# Minibinder variants against FliJ

The target is the flagellar protein FliJ from Gammaproteobacteria.

Target sequence: MPPSDRFKPIQKIASHRERKAAAALGESLKQREAAQLRLAELRAYLDEYLERFSRAAQNGLSSNQVVEYQVFISKLESAIAEQEKIVMQSQANCDSSKATWRGRYTKSRAMDSAVDRMQAREAKDAERKEQSESDERSQRVRDGDG

Starting binder: SDEEFKLLRRLGRALAAYIREVIPDPKERARLLKKLANGMIENKTVDSLIDFLYKLIIEVVKVADQ

Predicted starting complex, target first:
Amino acid sequence: MPPSDRFKPIQKIASHRERKAAAALGESLKQREAAQLRLAELRAYLDEYLERFSRAAQNGLSSNQVVEYQVFISKLESAIAEQEKIVMQSQANCDSSKATWRGRYTKSRAMDSAVDRMQAREAKDAERKEQSESDERSQRVRDGDG
Amino acid sequence: SDEEFKLLRRLGRALAAYIREVIPDPKERARLLKKLANGMIENKTVDSLIDFLYKLIIEVVKVADQ
Repeated sequence: MPPSDRFKPIQKIASHRERKAAAALGESLKQREAAQLRLAELRAYLDEYLERFSRAAQNGLSSNQVVEYQVFISKLESAIAEQEKIVMQSQANCDSSKATWRGRYTKSRAMDSAVDRMQAREAKDAERKEQSESDERSQRVRDGDG
Repeated sequence: SDEEFKLLRRLGRALAAYIREVIPDPKERARLLKKLANGMIENKTVDSLIDFLYKLIIEVVKVADQ
């Protein structure tokens, strides 16, 4: 068994850890996109609700109706602020997952390169050994060749 | 996991054998083998041990190519 074959399992571990980090990055990207979409939906709803309030005010609103609109606008603004925090958290998660994946990608490539160098050295050593053994065979007396 | 540590210990033994086979300078061999032994003891998590072994394998290959 060539010495480099003993390092094949660590290449597989490195590759598996890279793929696992890539999947985690992929999930974090999906979560960020969903969080951004939810924020856009909330902001669009606020805009629509403000237009509805404006039109209703032009037609006349009671004091109770104005308060009801203002309370709901305040609750919606609070939901937007909370969703903005979720978007920021999702971005931080993406950055962390990306850094983890990049680290594992770099290490996987470096390990592949190191194993390639081991294999190149083994090929050179095998060539020198075969030449030496061939030279020794050529020099031997062949009495047993009968 | 326990299986990952088992593989990493086996990798450490394989690396020790490789250092003895391909590093002709006795001082460099001793330095690299000592570094390996210390790293196997000092790295208590799978991730840190993997990182250590990656770096050491790369170093050994570079030294062997010189």

All structures and binding effects here are computed by a model, not measured.

## 1. L11K

L11K scores below the starting design. Binder L11, on helix 1, rests against target F7 and I10, and the lysine variant has no reliable bound pose. A charged side chain probably suits this hydrophobic patch poorly. The starting design remains the current lead.

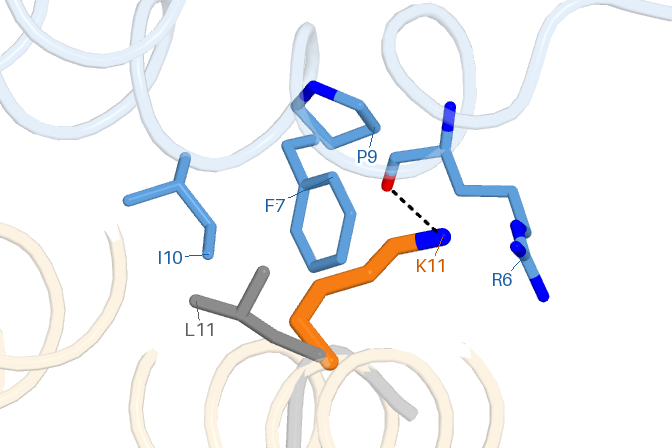
L11K beside target F7 and I10, with the old side chain gray, the new one orange and target residues blue. Dashes in these pictures mark polar contacts in a single prediction; only those that persist from model to model count as bonds in the text.

## 2. I57F

With I57F, predicted affinity decreases sharply. Binder I57, on helix 3, fits against target F7 and M111. The model cannot place this candidate with confidence. Phenylalanine is also hydrophobic, so the size or shape of its ring is the likely problem.

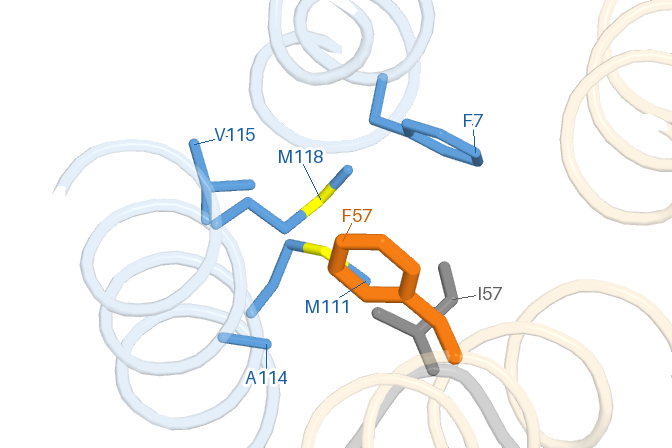
I57F among target F7, M111 and M118.

## 3. I57L

I57L is inferior to the current lead by the score, and its pose is uncertain. Leucine matches isoleucine in size but branches one carbon farther from the backbone, which suggests that the fit against target F7 and M111 depends on shape.

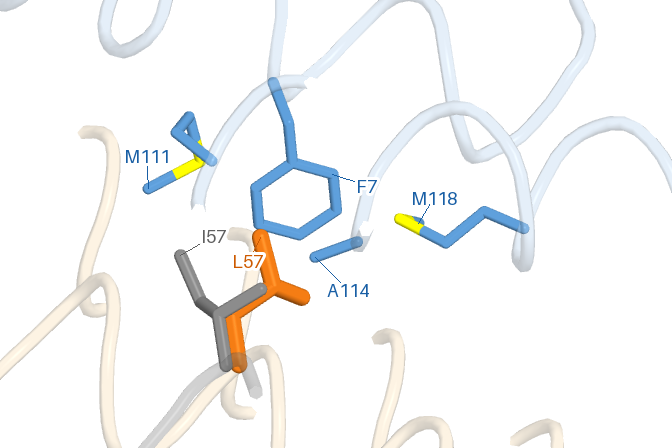
I57L near target F7, M111 and A114.

## 4. E4P+I57R

E4P+I57R is expected to be a much weaker binder than the current lead, and no dependable pose emerges. Proline cannot make binder E4's salt bridge to target R17, while arginine brings a charge to the position facing target F7 and M111. Either change could be responsible.

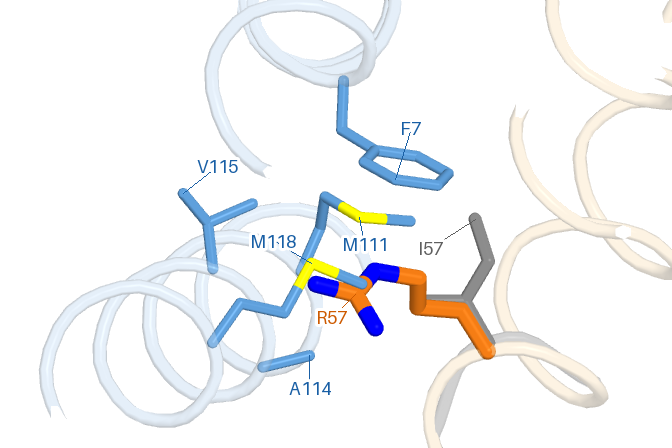
I57R overlaid on the current lead's pose, with target F7, M111 and M118.

## 5. E21V+A64D

E21V+A64D scores far below the current lead. Binder E21 only grazes target P3, whereas binder A64 hydrogen-bonds through its backbone to target R121. An aspartate might seem a natural partner for that arginine, but the modelled complex is too uncertain to show a salt bridge, and the two changes cannot be separated.

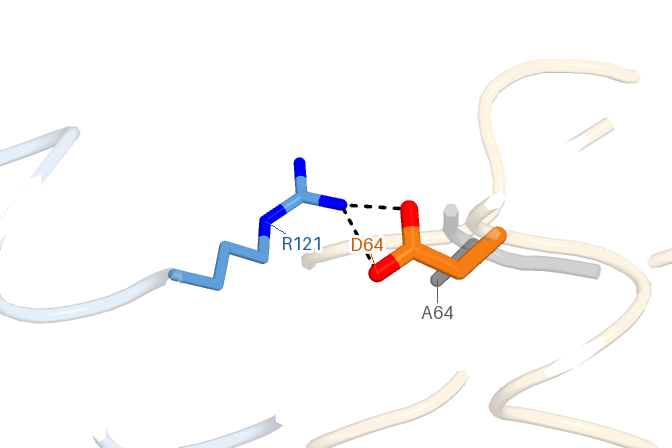
A64D next to target R121.

## 6. A64Q

A64Q causes a large decrease in predicted affinity and leaves the binder's placement unresolved. Glutamine could in principle keep the backbone hydrogen bond to target R121, so that contact alone does not explain the loss. A small side chain may simply fit better at this end of helix 3.

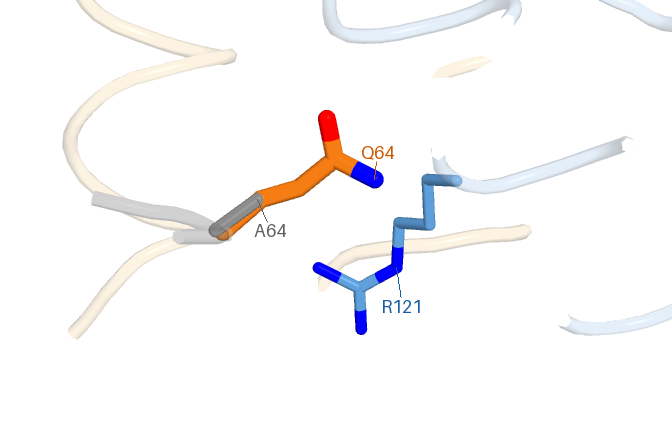
A64Q alongside target R121.

## 7. V22Q+D65W

By the score, V22Q+D65W is inferior to the current lead. Binder V22 leans on target R121, and binder D65 forms a salt bridge with target R117. The changes make the first position polar and remove the second's charge. Both could matter, but there is no trustworthy pose to inspect.

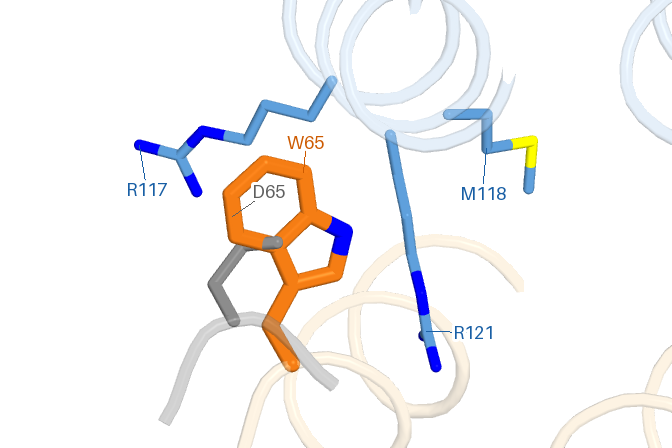
D65W with target R117, M118 and R121.

## 8. L11I

With L11I, predicted affinity increases greatly. Isoleucine touches target F7 and I10 just as leucine does, and binder L53 and I57 on helix 3 now reach target I10 as well. Branching closer to the backbone seems to let both helices settle more snugly around this hydrophobic patch. The candidate becomes the current lead, and I11 is carried forward.

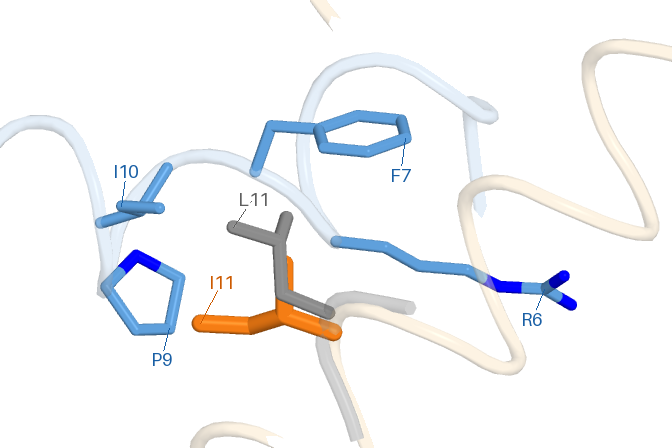
L11I beside target R6, F7, P9 and I10.

## 9. A14F+L15W

A14F+L15W is far inferior by the score to the current lead. Binder A14 lies against target R6 and F7, and binder L15 also meets F7. The candidate has no well-defined pose, plausibly because two large aromatic groups overcrowd the space around the target's phenylalanine.

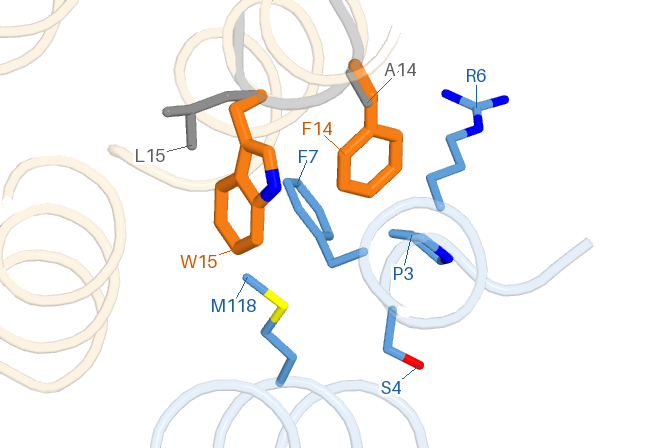
A14F+L15W overlaid on the current lead's pose, near target P3, R6, F7 and M118.

## 10. I11W+I58R

For I11W+I58R, predicted affinity decreases steeply. Tryptophan is much larger than binder I11, which fits target F7 and I10, and arginine replaces binder I58's nonpolar contact with target A110. The new contacts cannot be assigned reliably, so bulk, charge or both may be to blame.

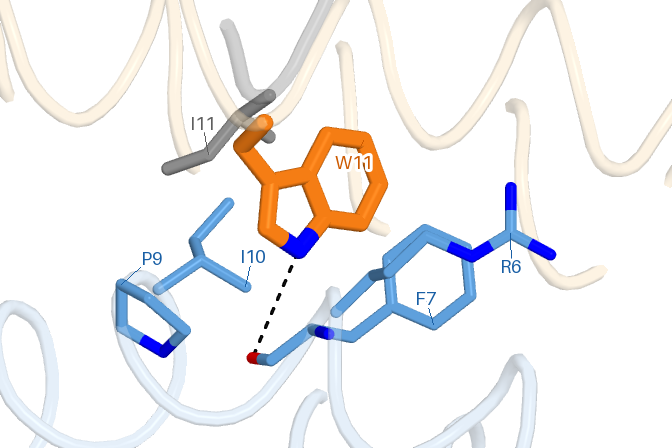
I11W among target F7, P9 and I10.

## 11. A14V+A64L

A14V+A64L scores far below the current lead. Binder V14 keeps alanine's contacts with target R6 and F7. Binder L64 presses against target R121, but the backbone hydrogen bond is gone, and binder V22 loses touch with that arginine too. New packing between binder D51 and target K107 does not compensate. Disruption around R121 would agree with the A64Q result, although A14V may contribute.

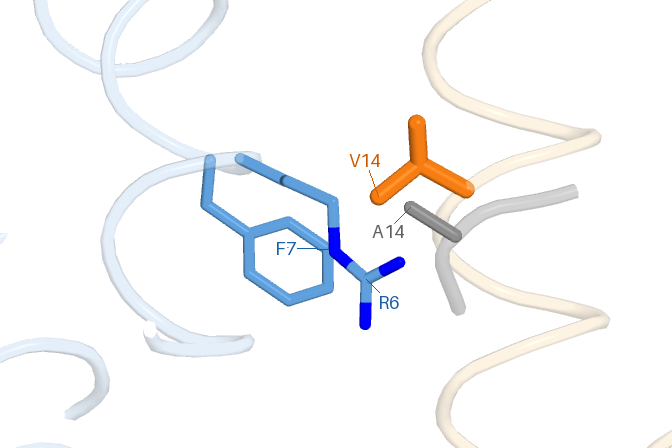
A14V against target R6 and F7.

## 12. D47Y+I50Q

D47Y+I50Q is expected to give a far weaker binder. In the current lead, D47 only brushes target R17, while I50 lies across target I13 and R17. Polar glutamine may cover that surface poorly, and tyrosine removes a negative charge near the arginine. With two changes and an uncertain pose, the cause stays open.

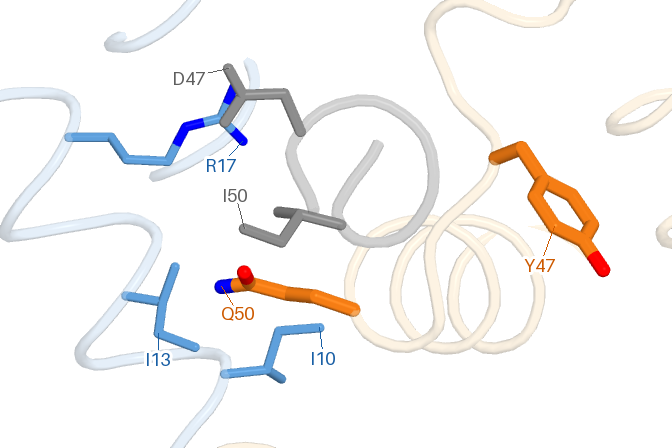
D47Y+I50Q superimposed on the current lead's pose, with target I10, I13 and R17.

## 13. I57V

I57V scores below the current lead. Valine retains the contacts with target F7 and M111, but neither it nor binder L53 reaches target I10. It branches like isoleucine and has one carbon fewer, so length appears to matter as well as shape. The lost contacts are those that arrive with L11I.

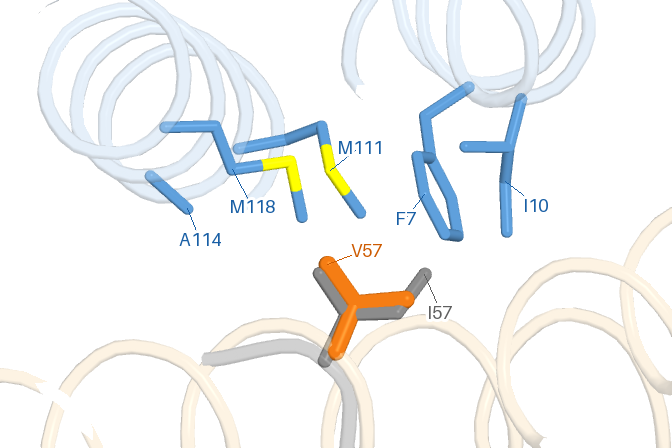
I57V near target F7, I10 and M111.

## 14. A17I+I57L

By the score, A17I+I57L is greatly inferior to the current lead. Binder A17 has only a marginal contact with target R6, and isoleucine finds no consistent partner there. Binder L57 keeps target F7 and M111 but trades I10 for M118. That shift may be costly, since I57L alone also lowers the starting design's score, though A17I could share the blame.

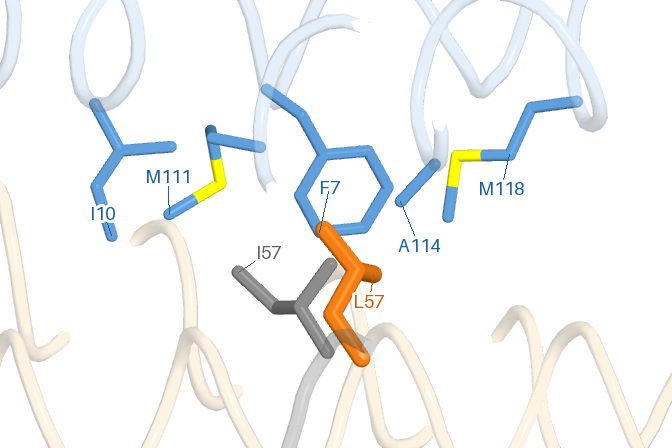
I57L among target F7, I10, M111 and M118.

## 15. L7M+I50Q

L7M+I50Q brings a large decrease in predicted affinity. In the current lead, L7 sits on target P9 and I50 on target I13 and R17; where their replacements lie is unclear. Both candidates containing I50Q fare badly, which hints at a need for a hydrophobic residue there, but neither isolates the change.

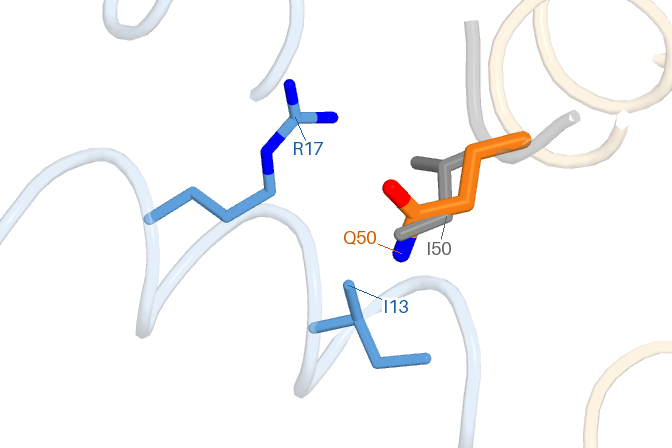
I50Q overlaid on the current lead's pose, beside target I13 and R17.

## 16. Y54L+K62P

Y54L+K62P is expected to be a stronger binder than the current lead. Binder Y54 contacts target I10, A14, K107 and M111, and hydrogen-bonds to the backbone of target A14. Leucine gives up that bond and K107 while keeping the nonpolar partners. Binder position 62 just skims target R117 as either lysine or proline. A compact aliphatic group may suit the site at 54 better, but proline could also alter the end of helix 3, so neither change alone gets the credit. Both are kept.

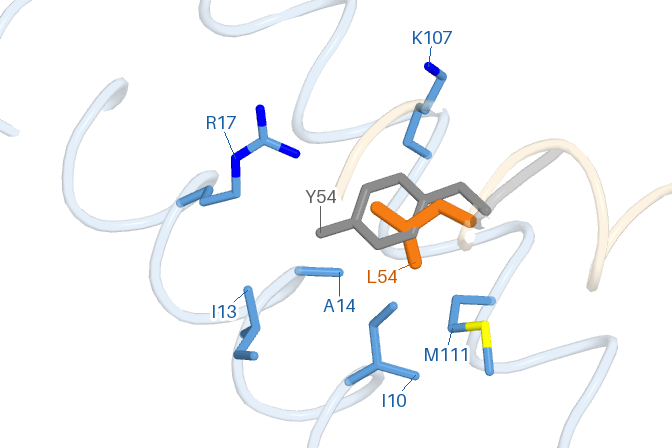
Y54L with target I10, A14, K107 and M111.

## Final design

The best design overall is L11I+Y54L+K62P, which scores far above the starting design and has a confidently predicted interface.

Final binder: SDEEFKLLRRIGRALAAYIREVIPDPKERARLLKKLANGMIENKTVDSLIDFLLKLIIEVVPVADQ

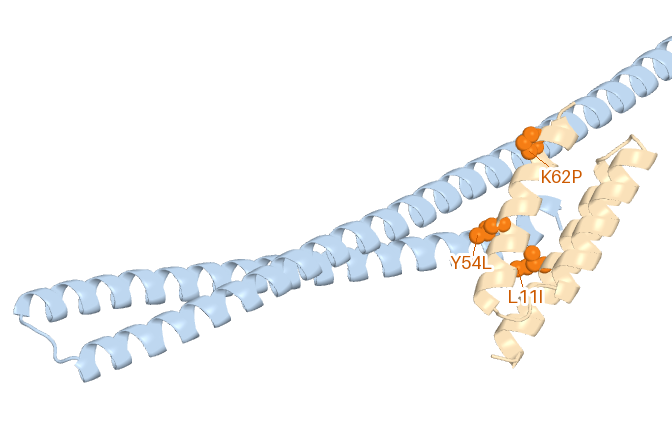
The final complex, with the target pale blue, the binder pale orange and side chains that differ from the start as orange spheres.

## What FliJ wants from a binder

The predictions favor a closely fitted hydrophobic core around target F7, I10 and M111. Isoleucine is the best residue tried at both binder positions 11 and 57, and even similar side chains score lower: leucine at either position, and valine at 57. Binder L53 and L54 add to the packing on target I10, although L54 is evaluated only together with P62.

Around this core, the favored design keeps a small A14, with L15 and Y18, against target F7. Its nonpolar I50, I58 and V61 extend the contact along the target's helices. At the edges, acidic side chains meet basic ones: binder D51 pairs with target R17 and K107, and binder D65 with target R117. Binder V22 and the backbone of a small A64 hold target R121.

The predictions disfavor lysine at binder position 11, phenylalanine at 57 and glutamine at 64. Less directly, paired changes argue against extra bulk at 11, 14, 15 and 64, arginine at 57 or 58, a polar residue at 22 or 50, and losing the acid at 65.